Nanobody mutations against a Bacteroidota DUF2750 protein

The target was a DUF2750 domain-containing protein from Bacteroidota, possibly a single domain of it, and the binder was a nanobody.

Target sequence: MSKLNFEKMGDNERYAFLIESAVKNREIWLLKATEGMYAMLEDDNGNQYIPVWPEMKAAADYANDGWEDYTTDRMGIGEYLEWMNELDEDKILVAAFPITGKPIIPINPKVIKEHISNEMNAD

Starting nanobody: QVQLVESGGGLVRTGGSLRLSCAASGSDAKFYFAKWYRQAPGLQREWIATIGRSGGTFYASSVEGRFTGSRENEETVYLYLNNLEPEDTAVYYCEVFNRRSFRFYWGQGTQVTVSS

Predicted complex (target, then binder):
Amino acid sequence: MSKLNFEKMGDNERYAFLIESAVKNREIWLLKATEGMYAMLEDDNGNQYIPVWPEMKAAADYANDGWEDYTTDRMGIGEYLEWMNELDEDKILVAAFPITGKPIIPINPKVIKEHISNEMNAD
Amino acid sequence: QVQLVESGGGLVRTGGSLRLSCAASGSDAKFYFAKWYRQAPGLQREWIATIGRSGGTFYASSVEGRFTGSRENEETVYLYLNNLEPEDTAVYYCEVFNRRSFRFYWGQGTQVTVSS
């Protein structure tokens, strides 16, 4: 999918695409700084979000729009699900498939884990 | 300040075994997950294993069944290398994702050499 096609998707479509792609490709994409941090978004209330993308290109496109010190990082879906258990304990949220200029799609780690797991079991 | 040290590398014959250790120390050294990588001379760094904070383990197909990761506590993981082959010769690196700072730390690497 091209950058422009993703920008036309509504929030529900982007979220569904993220879940379906994660299961189909058995991977999820993050941004990681050369100096050793995952990208973290923060809202005005101080809530912290780890952004994730369905494809390397989508993550790279986001990095090119203000996160140029970050590169794409692949995580296998099993690794990601295990990590989501831990994030919930630490009150860190997920930003599902962010697009520059659009509002964050916030999701609880346990909820995205459940949705990915259900999609894996449906097929 | 967190310090990360890999150890346990060495010279071993084909079919042998080693235990690698990855230990974080310092203030607030606890980590979420640890990843093991290796790099042979002239090759790109290769991910080989991930050990989650709750003990879940994940492996690259090249080592699955032969290598076993485990977690002693929130600051230390091991990688057991079994049935070693000359192709496993590499510097082995540990990368941890620190829980407090939300930063990755790397060790200096530990050399594993497998002779015929």

The target site combined an acidic helical face (G78, E79, E82, W83, E86, L87, E89, D90) with neighboring strands (K32, I50, D73 to M75) and loops (T34 to Y38, M40, I92). Numbering was sequential along each chain and followed no antibody scheme.

All structures and binding effects came from a structure prediction model, and none was measured. Each trial mutated the incumbent, the leading design at that point, and was compared with it. The first incumbent was the starting nanobody, which the model could not place reliably on the target.

Trial 1, G56→S in CDR2, left computed binding essentially unchanged. Serine added a small hydroxyl side chain, but the nanobody's position remained uncertain. The mutation was not kept.

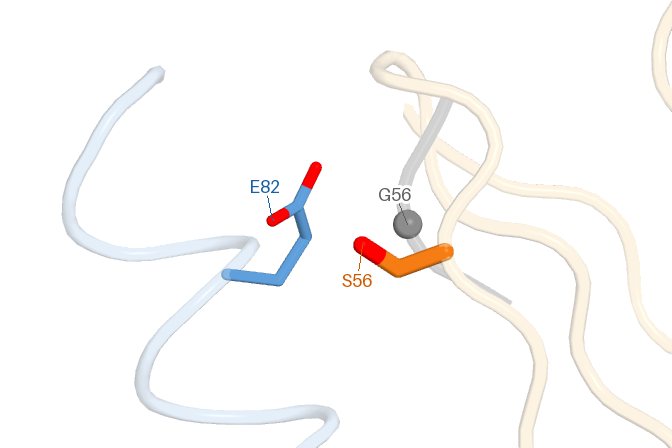
G56→S near target E82, with the old side chain in gray, the new one in orange and target residues in blue. In every panel, a dashed line is a polar contact in that particular model; a bond that most other predictions lack is treated as absent in the text.

In trial 2, Y32→N + F102→V was predicted to impair binding. Aromatic rings in CDR1 and CDR3 gave way to smaller side chains, which may have removed useful packing surface. Neither design docked convincingly, so no specific contact could be blamed.

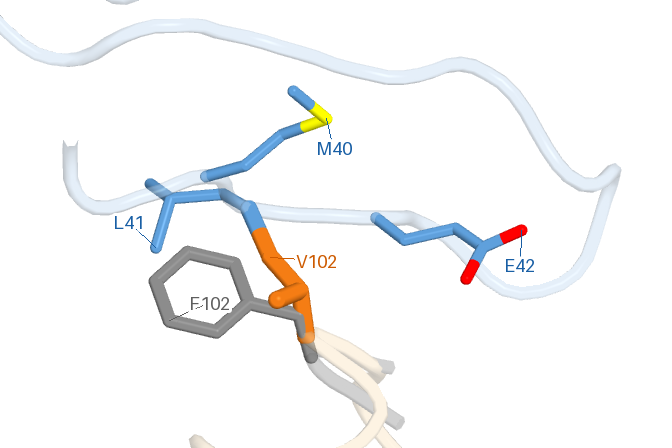
F102→V with target M40, L41 and E42, the old binder superposed on the new pose.

Trial 3 tested F58→Q + R99→K, and computed binding went down. A CDR2 ring became a polar amide, while the CDR3 position stayed positive but lost its guanidinium group. With the placement still uncertain, contacts offered no explanation.

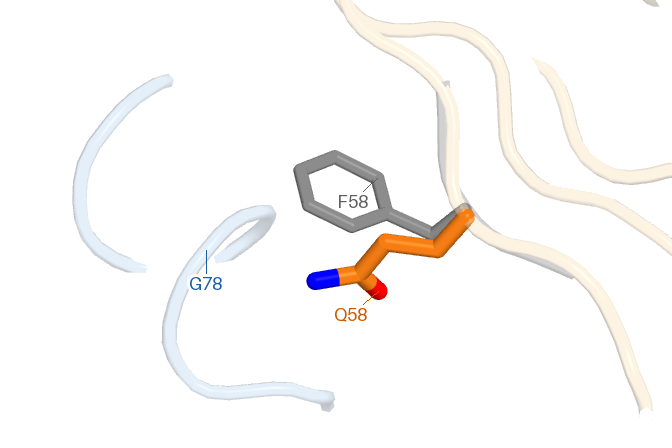
F58→Q near target G78, the old binder superposed on the new pose.

K35→T in CDR1, trial 4, was computed to be unfavorable. Giving up a positive charge plausibly suited this acidic target poorly, although there was no dependable complex in which to check that. The lysine stayed.

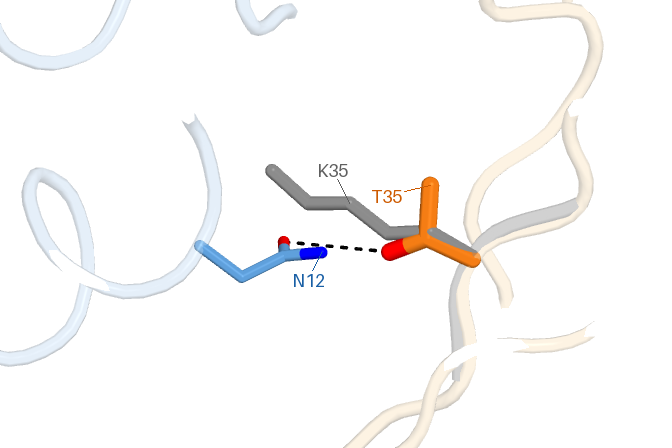
K35→T near target N12, the old binder superposed on the new pose.

Trial 5 made E95→L + R99→K in CDR3, a pair expected to hurt binding. Once more, neither design had trustworthy contacts. R99→K had now appeared in two unfavorable pairs, but never alone, so its share was unknown.

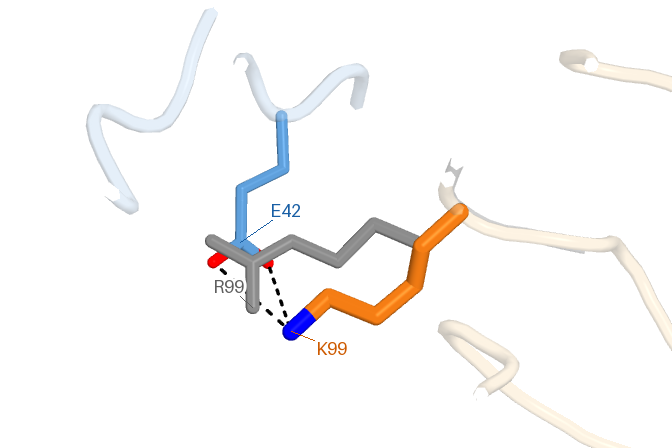
R99→K near target E42, the old binder superposed on the new pose.

With F58→I + F97→I in trial 6, computed binding fell. Both positions, in CDR2 and CDR3, remained hydrophobic but traded a flat ring for a β-branched side chain. The docking stayed too uncertain to explain the decline, and the starting nanobody remained the incumbent.

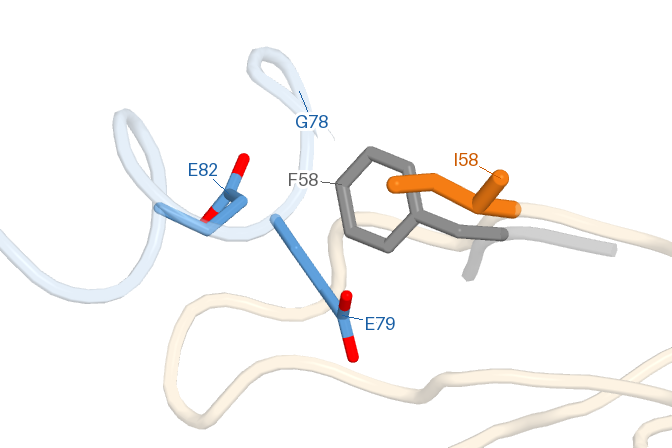
F58→I beside target G78, E79 and E82.

Trial 7 combined G52→S + G56→S in CDR2 and was predicted to improve binding. The nanobody now took up a defined position, with both serines resting against target E82 and S56 hydrogen-bonding to it. A hydroxyl is a natural donor to a carboxylate, and replacing glycines may also have steadied the loop. Since G56→S alone had made no difference, G52→S appeared to matter, either by itself or together with it. The pair became the incumbent.

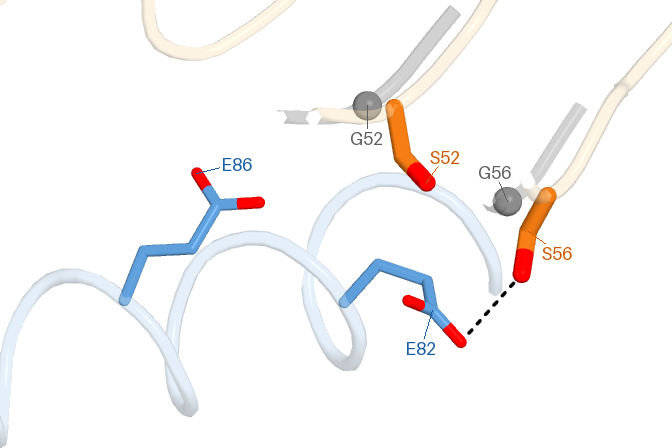
G52→S + G56→S with target E82 and E86.

In trial 8, S52→A + N98→G had no clear effect on computed binding. Alanine touched target E82 as serine had, suggesting that the hydroxyl at 52 was dispensable. CDR3 position 98 had no consistent partner in either form, and binder F33 lost its contact with target Y38. Neither mutation was carried forward.

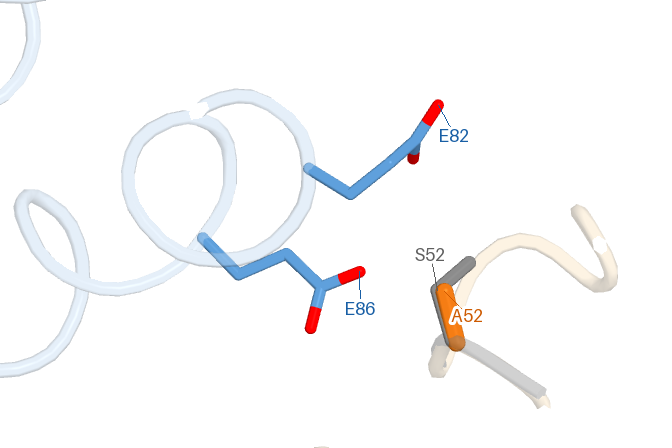
S52→A with target E82 and E86.

R53→E + R103→Y, trial 9, was computed to be strongly unfavorable. In the incumbent, R53 of CDR2 lay against target E86 and formed a salt bridge with target E89. R103 of CDR3 hydrogen-bonded to the backbone of target E35 and leaned on target M37. The mutant could no longer be placed reliably. A glutamate facing the acidic helix was probably repelled, but the loss of R103 could have contributed too.

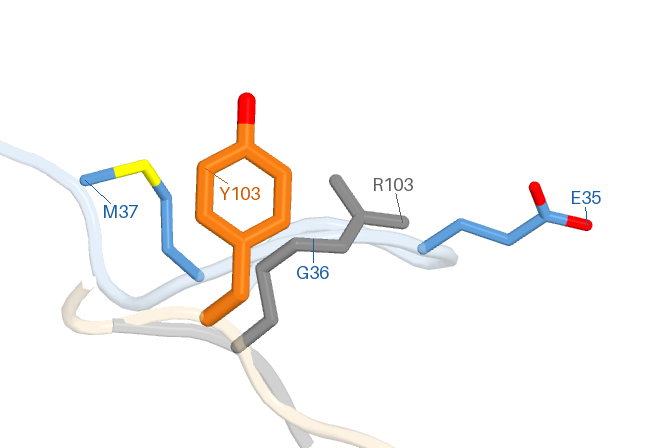
R103→Y with target E35, G36 and M37.

Trial 10 introduced Y32→N + F104→Y, and computed binding dropped sharply. Binder Y32 had covered target W83, E86 and D90 and hydrogen-bonded to D90. F104, in CDR3, had sat against target K32, G36 and Y38, with a main-chain hydrogen bond to G36. The defined docking was lost. Asparagine was likely too short to replace the tyrosine, and an added hydroxyl at 104 may have fitted poorly, though the two effects could not be separated.

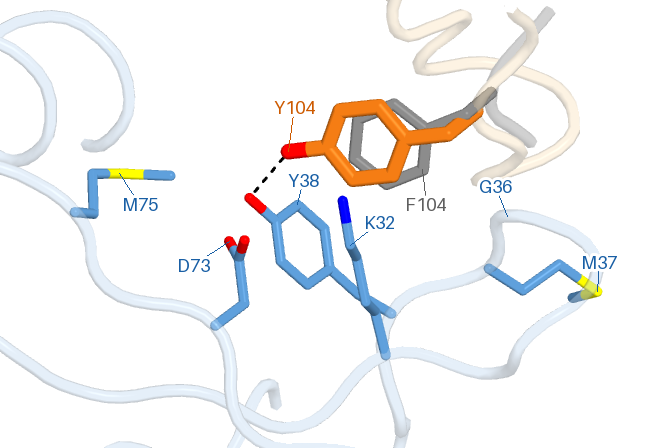
F104→Y among target K32, G36, M37, Y38, D73 and M75.

In trial 11, F97→L + N98→A in CDR3 was expected to help binding. Leucine kept the phenylalanine's contacts with target Y38 and W83, and alanine, like asparagine, had no lasting partner. The new contact arose elsewhere, between binder F102 and target W83. A smaller hydrophobic residue at 97 may have let the loop settle closer, but neither mutation was tested alone. Both entered the incumbent.

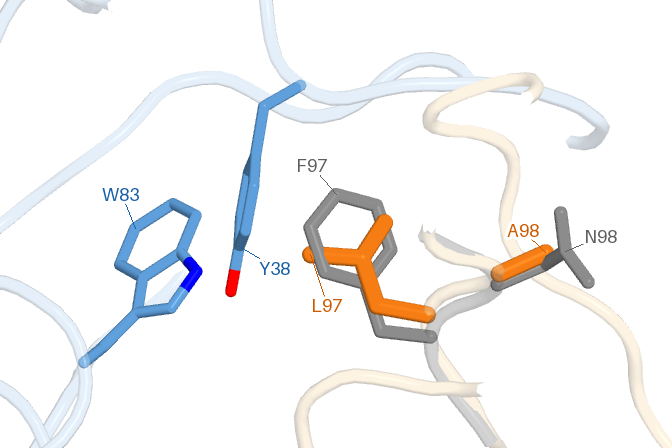
F97→L + N98→A with target Y38 and W83.

Trial 12, F33→G + F104→Y, was predicted to impair binding severely. F33 of CDR1 had nestled against target Y38, M75 and W83, while F104 lay along target K32 and G36 to Y38. The mutant had no dependable placement. Glycine presumably left a gap in that hydrophobic cluster. F104→Y had now featured in two large declines, each time alongside the loss of a CDR1 ring, so its own cost remained unresolved.

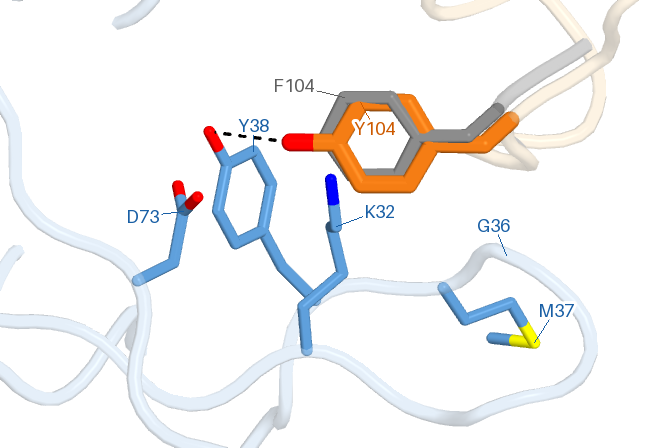
F104→Y with target K32, G36, M37, Y38 and D73.

Computed binding under F58→D, trial 13, went down steeply. The CDR2 ring had lain over target G78, E79 and E82, where glycine's lack of a side chain leaves room for a flat group. Aspartate removed that cover and brought a negative charge toward the glutamates, either of which could explain why the docking became uncertain.

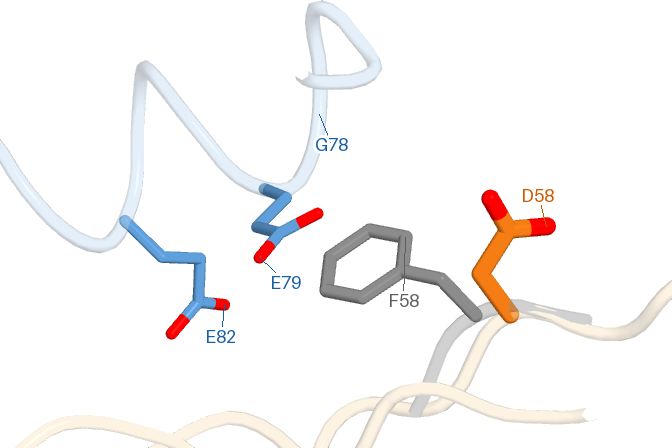
F58→D beside target G78, E79 and E82.

Trial 14 paired K35→H + R99→W and was expected to hurt binding greatly. Binder K35 had formed a salt bridge with target E79, and binder R99 another with target D90. Histidine is shorter than lysine and mostly neutral, and tryptophan is bulky and uncharged. Losing charge complementarity at both ends of the helical face was a likely reason the model could no longer seat the nanobody.

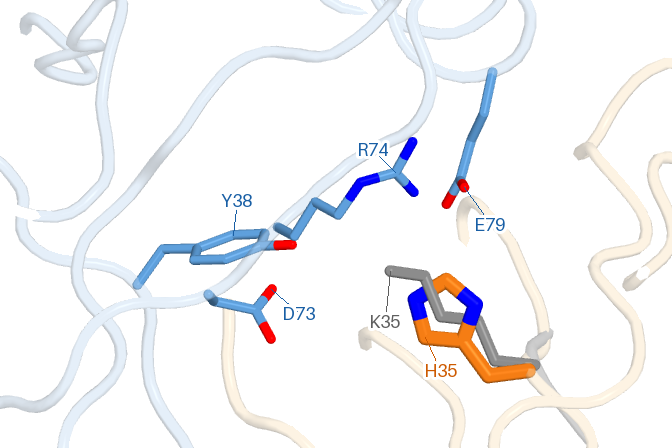
K35→H with target Y38, D73, R74 and E79.

S56→N + F58→L in CDR2, trial 15, was computed to be highly unfavorable. The changes replaced the serine that hydrogen-bonded to target E82 and the ring over target G78, E79 and E82, and no reliable complex remained. Glutamine, isoleucine, aspartate and leucine at 58 had all accompanied declines. This hinted that the ring's shape mattered beyond hydrophobicity, although only aspartate was tested alone.

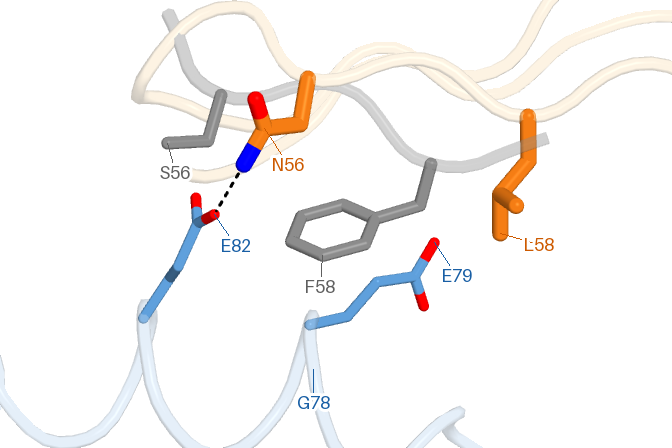
S56→N + F58→L with target G78, E79 and E82.

In trial 16, L97→K in CDR3 sent computed binding far down. Leucine had been tucked against target Y38 and W83, whereas the lysine variant had no settled position. The likely cost was burying a charge in a hydrophobic spot, even on a target that was acidic overall.

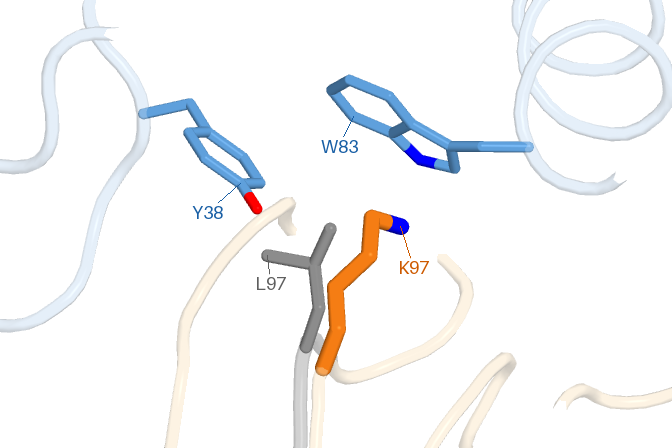
L97→K with target Y38 and W83.

Trial 17, K30→G in CDR1, was predicted to improve binding substantially. Neither residue touched the target consistently, so direct contacts did not explain the gain. Elsewhere, binder R53 moved its salt bridge from target E89 to E86, and binder R99 gained one with E89. Glycine may have allowed a CDR1 conformation that seated the neighboring loops better. This design became the incumbent.

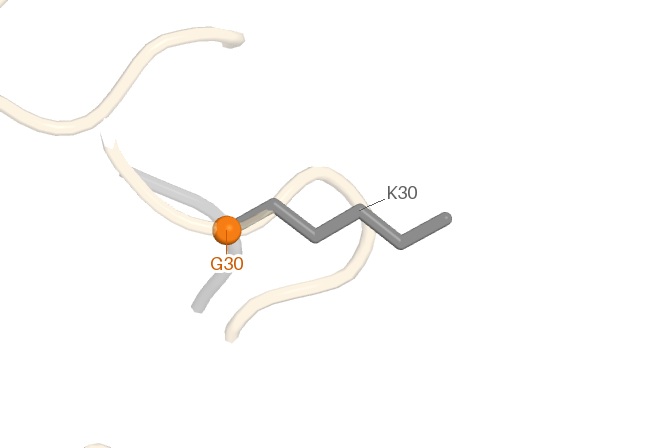
K30→G, with no target residue close enough to be drawn.

For E95→G in CDR3, trial 18, computed binding went down. The glutamate's salt bridge with target K32 disappeared, and glycine made no regular contact. Binder F104 also left target K32, R53 lost its bridge to target E86, and R103 lost its hydrogen bond to the target E35 backbone. Binder K35 gained a bridge to target E79, and F102 a main-chain hydrogen bond with target Y38, but these evidently did not compensate. E95 seemed to help hold the interface in register and was retained.

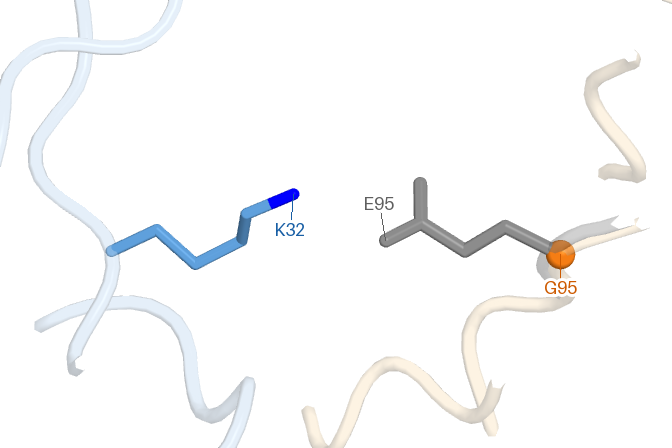
E95→G with target K32.

The best design overall was the one from trial 17, carrying K30→G + G52→S + G56→S + F97→L + N98→A. Its predicted binding was far better than the starting nanobody's, and its modelled interface was moderately confident.

Final nanobody: QVQLVESGGGLVRTGGSLRLSCAASGSDAGFYFAKWYRQAPGLQREWIATISRSGSTFYASSVEGRFTGSRENEETVYLYLNNLEPEDTAVYYCEVLARRSFRFYWGQGTQVTVSS

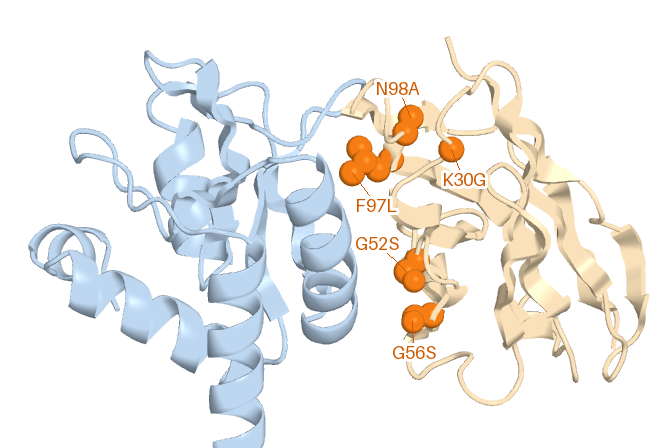
The final complex, with the target in pale blue, the binder in pale orange and side chains that differ from the start as orange spheres.

Taken together, the predictions favored a hydrophobic center built around target Y38 and W83. Binder F33 and L97 touched both, and F102 spread across target M37, M40, I50, W83, L87 and I92. Binder Y32 supplied a ring against the helix and a hydrogen bond to target D90. F104 lay against target K32, M37 and Y38, with its backbone bonded to G36, and F58 covered target G78, E79 and E82.

Around that center, the predictions favored polar groups matched to their local partners. Small hydroxyl side chains at binder T50, S54 and S56 hydrogen-bonded to target E79 or E82, while position 52 appeared to accept serine or alanine. Arginines at 53 and 99 met target E86, E89 and D90, R103 reached the target E35 backbone, and binder E95 paired with target K32. Away from direct contact, glycine was favored over lysine at binder position 30.

The clearest things to avoid, according to single-mutation predictions, were aspartate at 58, lysine at 97 and glycine at 95. Threonine at 35 was also disfavored, although K35 had no salt bridge in the final model. Paired mutations argued more tentatively against shrinking the rings at 32, 33 and 102, adding a hydroxyl at 104, or replacing the arginines at 53, 99 and 103.